Minibinder design against a Medicago truncatula acyl-CoA N-acyltransferase superfamily protein

The target is a Medicago truncatula protein of the acyl-CoA N-acyltransferase (NAT) superfamily, possibly a single domain of it.

Target sequence: MANIVGSGSPMIVWNEGTKRFETEDKKAYLEYVLRDNGKVLDLVHTFVPPSKRGLGLASHLTLAAFNHATSHSLSVIPTCSYISETFLPKNPSWNSVVYKESGQSHI

The site spans strand residues Tyr29, Val44, His45, Thr46 and Phe47, loop residues Pro49, Arg53 and Cys80, and helical residues Pro50, Ser51, Ser81 and Glu85.

The 87-residue starting minibinder, and first lead: NKRKIRIDAQDDDGLNYLIDKMMKYAKSKSPELREVAKEFLALIEENGPEAEQEALSELMDKMYKVFKKNGVKMSKSFLKLYNLVKQ

All structures and binding changes here are computational predictions, not observations. Changes refer to the binder, and each variant is built on and compared with the current lead.

Variant 1. I19E/E45H is predicted to destabilize the complex greatly. In the lead, Ile19 of helix 1 rests against target Pro50 and Arg53, while Glu45 of helix 2 hydrogen-bonds to target Ser51. The variant has no reliable pose; charging a nonpolar contact and removing the carboxylate could each contribute.

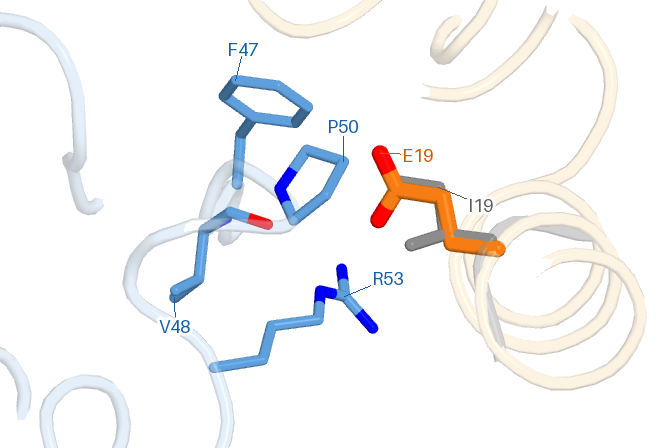
I19E overlaid on the lead's pose near target Phe47, Pro50 and Arg53, with the old side chain gray, the new one orange and target residues blue. Here and below, any dashes link polar atoms that lie close in one sampled model; the discussion ignores those that don't recur across predictions.

Variant 2. L15F/I44D is strongly disfavored by the calculation. Leu15 (helix 1) and Ile44 (helix 2) normally meet target Phe47, with Ile44 also reaching target Pro50. No dependable pose emerges, perhaps because this hydrophobic patch accommodates extra bulk or a buried charge poorly.

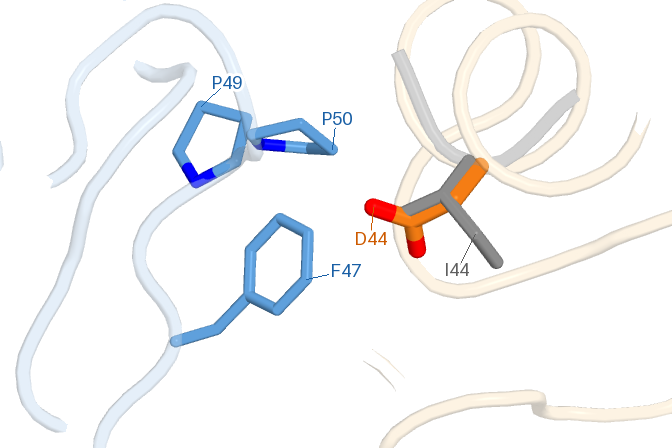
I44D overlaid on the lead's pose, with target Phe47, Pro49 and Pro50.

Variant 3. With R6Y/D12Y, predicted affinity decreases. Arg6 in strand 1 gives up a salt bridge to target Glu31 and a hydrogen bond to target His45, and its replacement only grazes them. In helix 1, Tyr12 still lies against that histidine but lacks the hydrogen bond of Asp12. The lost polar contacts may explain the decline.

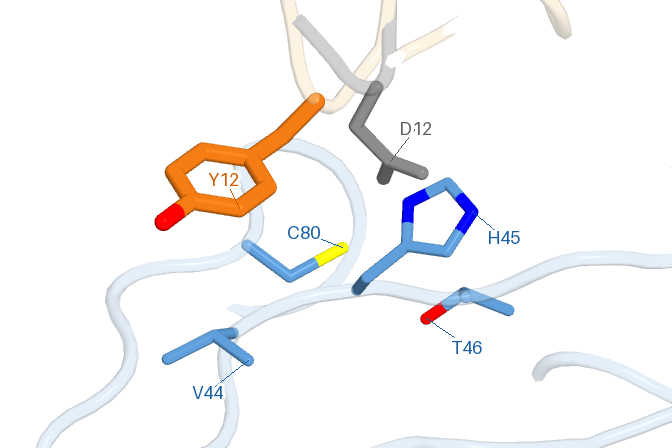
D12Y with target Val44, His45, Thr46 and Cys80.

Variant 4. R6A/N16W is predicted to bind worse. Ala6 makes no lasting target contact, and in helix 1 Trp16 leans on target Arg53 where Asn16 hydrogen-bonded to it. Binder Leu15 also loses contact with target Phe47, suggesting that the helix sits less snugly.

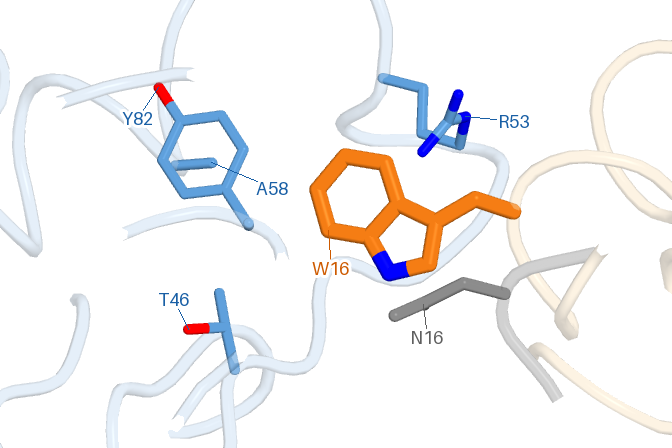
N16W with target Thr46, Arg53, Ala58 and Tyr82.

Variant 5. For R6I/L41F, the predicted effect is strongly negative. Isoleucine cannot make the polar contacts of Arg6, and phenylalanine enlarges Leu41, which sits in helix 2 against target Pro50. Crowding there is plausible, but the pose is too uncertain to tell.

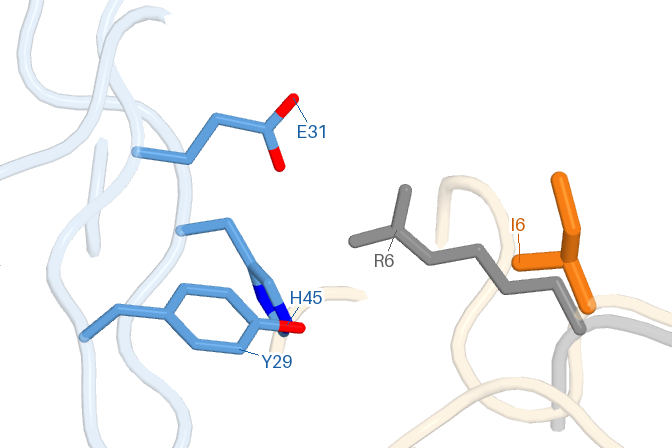
R6I with target Tyr29, Glu31 and His45.

Variant 6. D12Q/L41Y is predicted to bind much worse. Gln12 keeps the hydrogen bond to target His45 and adds packing and a backbone hydrogen bond at target Thr46. Tyr41 still touches target Pro50. These contacts do not explain the decline.

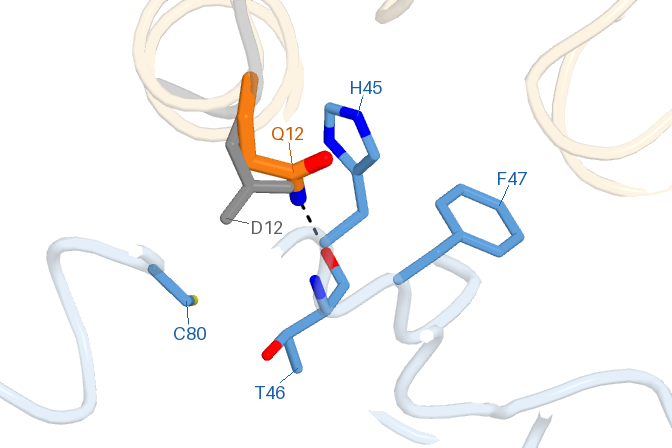
D12Q with target His45, Thr46, Phe47 and Cys80.

Variant 7. Predicted affinity decreases sharply with D12N/I19S, and no trustworthy pose is found. Asn12 removes the negative charge beside target His45, while Ser19 offers little nonpolar surface to target Pro50 and Arg53. Either could be responsible.

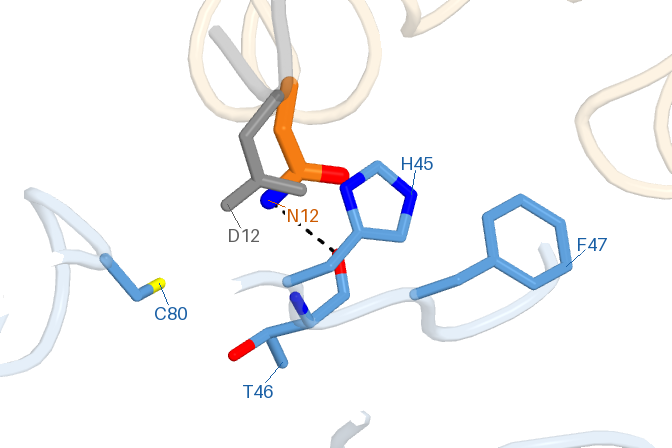
D12N with target His45, Thr46, Phe47 and Cys80.

Variant 8. The calculation heavily disfavors D20Y/E45K. Tyrosine cannot form the salt bridge from Asp20 (helix 1) to target Arg53, and lysine cannot accept hydrogen bonds from target Ser51 as Glu45 can. Without a credible pose, the new contacts are unknown.

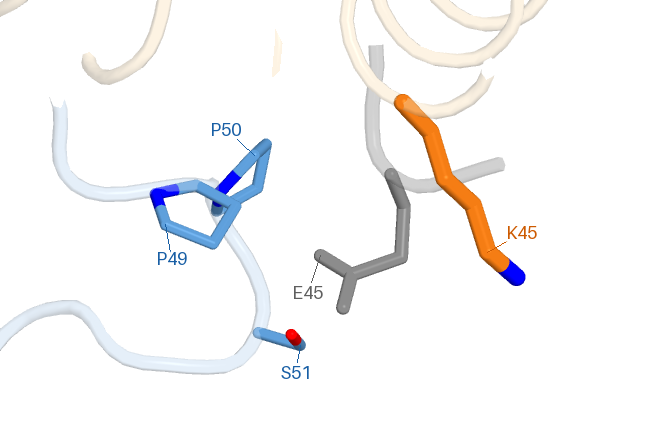
E45K with target Pro49, Pro50 and Ser51.

Variant 9. D8N/Q10E is predicted to stabilize the complex and becomes the current lead. Both positions lie in a loop. Asn8 only brushes target His45, to which Asp8 hydrogen-bonded, and neither Gln10 nor Glu10 makes steady target contact. Binder Pro49, in another loop, gains packing against target Tyr29, so the benefit may come indirectly from a small shift in pose.

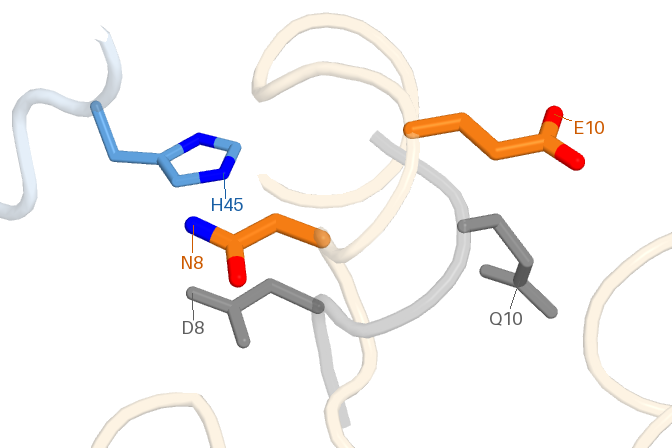
D8N and Q10E with target His45.

Variant 10. D12A/E45R is predicted to destabilize the complex severely. Ala12 cannot reproduce the lead's hydrogen bonds to target His45 and the Thr46 backbone, and Arg45 reverses the charge facing target Ser51. The pose is unresolved, possibly because both helices lose polar anchors.

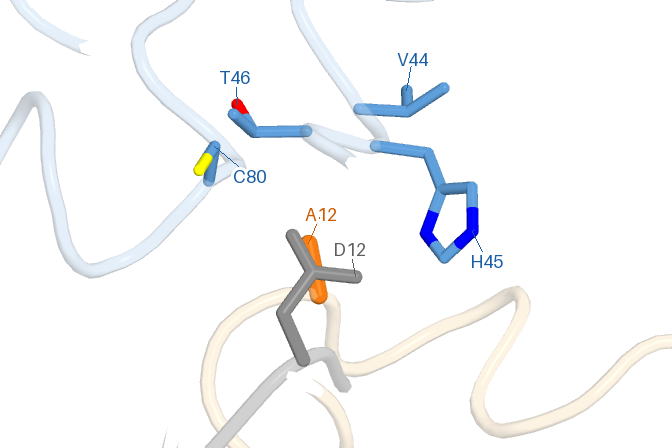
D12A with target Val44, His45, Thr46 and Cys80.

Variant 11. R6W/L15I brings a large decrease in predicted affinity. Trp6 loses the salt bridge to target Glu31 and only skims target Tyr29, while Ile15 stays against target Phe47. Binder Asn16 gains packing on target Arg53, but Asp12 loses it on target His45, hinting that helix 1 has shifted.

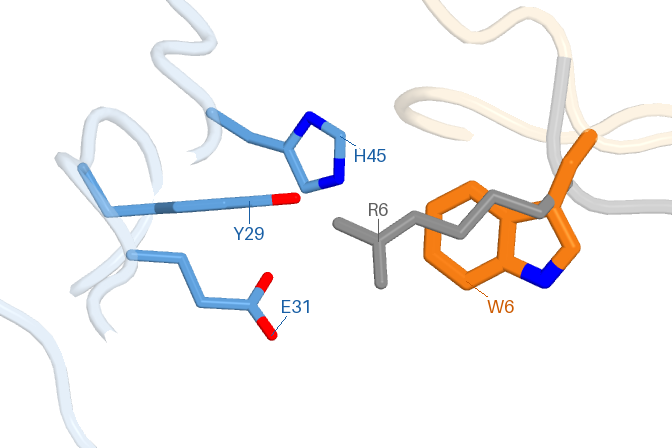
R6W with target Tyr29, Glu31 and His45.

Variant 12. The predicted effect of D13N/L41Y is very negative. In helix 1, Asp13 hydrogen-bonds to target Ser81 but sits near the like-charged target Glu85; Asn13 hydrogen-bonds to both, reaching the serine through its backbone. Tyr41 remains on target Pro50, while binder Pro49 loses target Tyr29. Since L41Y also appears in variant 6, the larger ring is a suspect, though it is never tested alone.

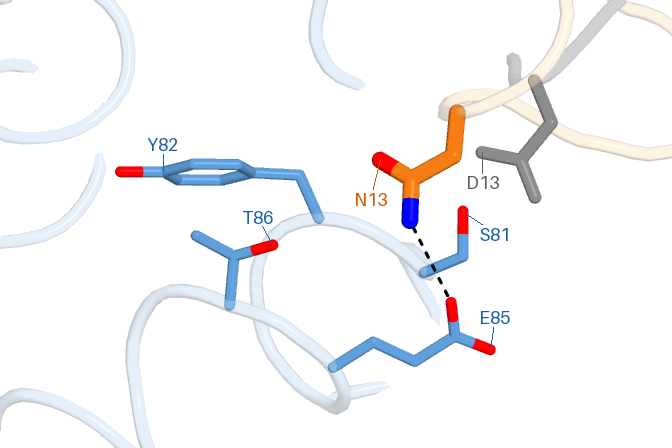
D13N with target Ser81, Tyr82, Glu85 and Thr86.

Variant 13. I44W/G48A is predicted to bind far worse. Trp44 keeps little of the isoleucine's contact with target Phe47 and Pro50. Ala48, in the loop after helix 2, now packs against Phe47, as does binder Ile19, but binder Pro49 no longer does. The added bulk seems to disturb a close fit.

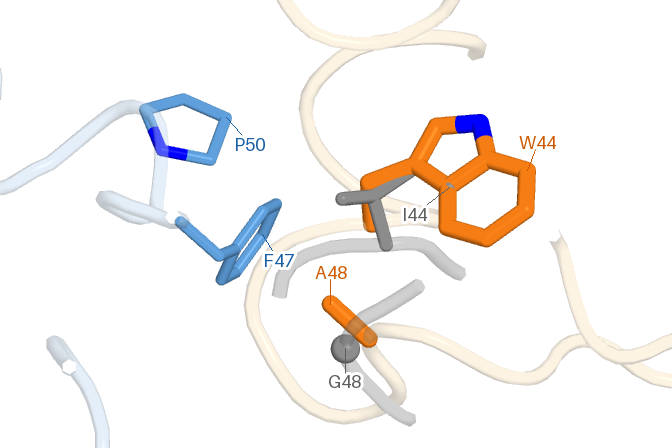
I44W and G48A with target Phe47 and Pro50.

Variant 14. R6Q/D20Q is favored by the calculation and becomes the current lead, retaining D8N/Q10E. Neither glutamine makes steady target contact, so the salt bridges to target Glu31 and Arg53 disappear. Binder Arg6 had also been close to target Arg20, and relief of that repulsion may help. Exposed salt bridges often contribute little, because water competes for the charges.

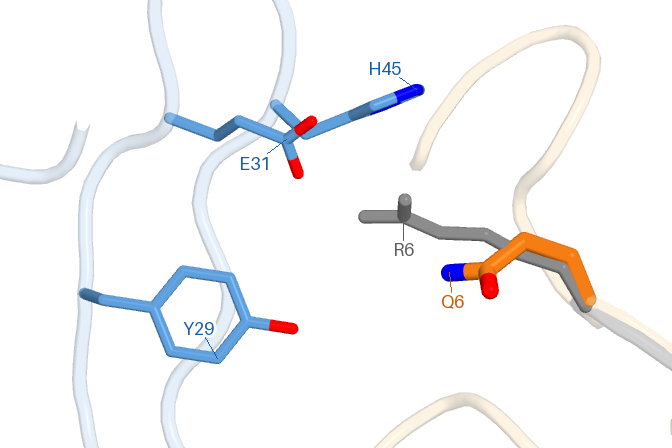
R6Q with target Tyr29, Glu31 and His45.

Variant 15. With L41F/E45K, predicted affinity decreases steeply and the pose is uncertain. These helix 2 changes put a ring where leucine meets target Pro50 and a positive charge where glutamate meets target Ser51. Each appears in an earlier disfavored pair, but their separate effects remain unknown.

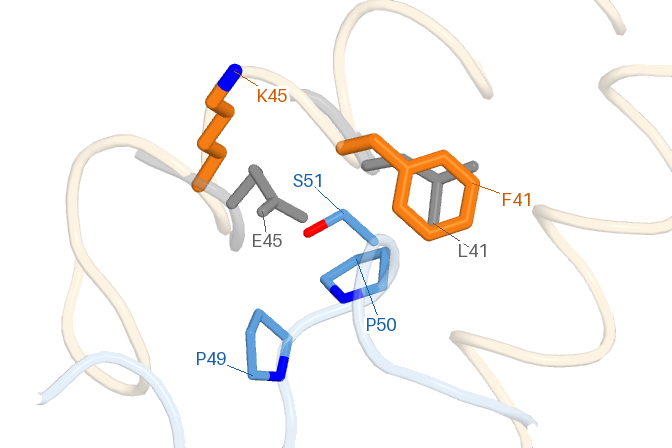
E45K and L41F overlaid on the lead's pose, with target Pro49, Pro50 and Ser51.

Variant 16. N8Y/I19E is predicted to destabilize the complex substantially, leaving no convincing pose. Loop residue Asn8 has only marginal contact with target His45, whereas Ile19 packs against target Pro50 and Arg53. As in variant 1, a carboxylate beside proline may cost more than the nearby arginine repays, although Tyr8 could also interfere.

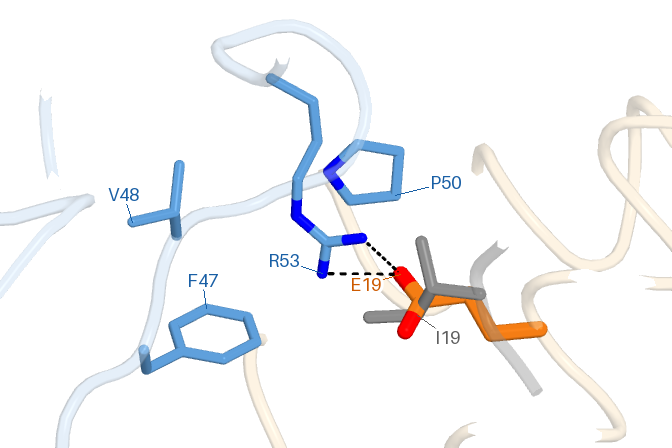
I19E with target Phe47, Val48, Pro50 and Arg53.

The best design overall is variant 14, carrying R6Q/D8N/Q10E/D20Q. It is predicted to bind much better than the starting design, with a confidently modelled interface.

Final sequence: NKRKIQINAEDDDGLNYLIQKMMKYAKSKSPELREVAKEFLALIEENGPEAEQEALSELMDKMYKVFKKNGVKMSKSFLKLYNLVKQ

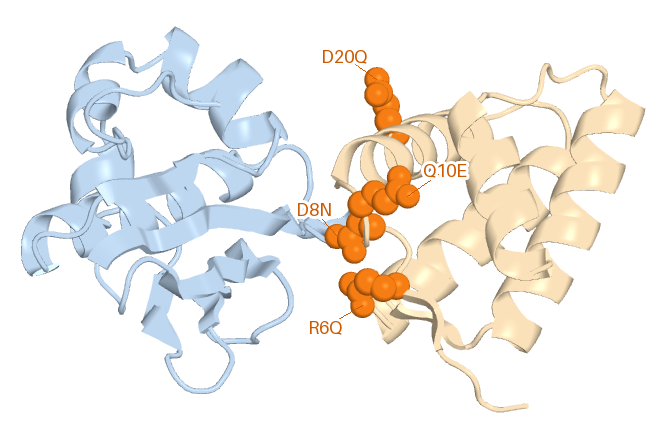
The final complex, with the target pale blue, the binder pale orange and side chains that differ from the start as orange spheres.

The predictions favor a close, nonpolar fit around target Phe47 and Pro50. Binder Leu15, Ile19, Leu41 and Ile44 supply it with medium-sized aliphatic side chains, and binder Pro49 extends it to target Tyr29. Around this patch, the favored designs keep hydrogen bonds from Glu45 to target Ser51, Asp12 to target His45 and Thr46, Asp13 to target Ser81, and Asn16 to target Arg53. At the edge, they accept neutral amides at binder positions 6, 8 and 20 and glutamate at 10; the starting salt bridges appear dispensable.

The calculations argue against aromatic rings at binder positions 15, 41 and 44, polar or charged residues at 19 and 44, and replacing Asp12 or Glu45, including charge reversal at 45. Because every variant pairs changes, these preferences are inferred from combinations, not established for single residues.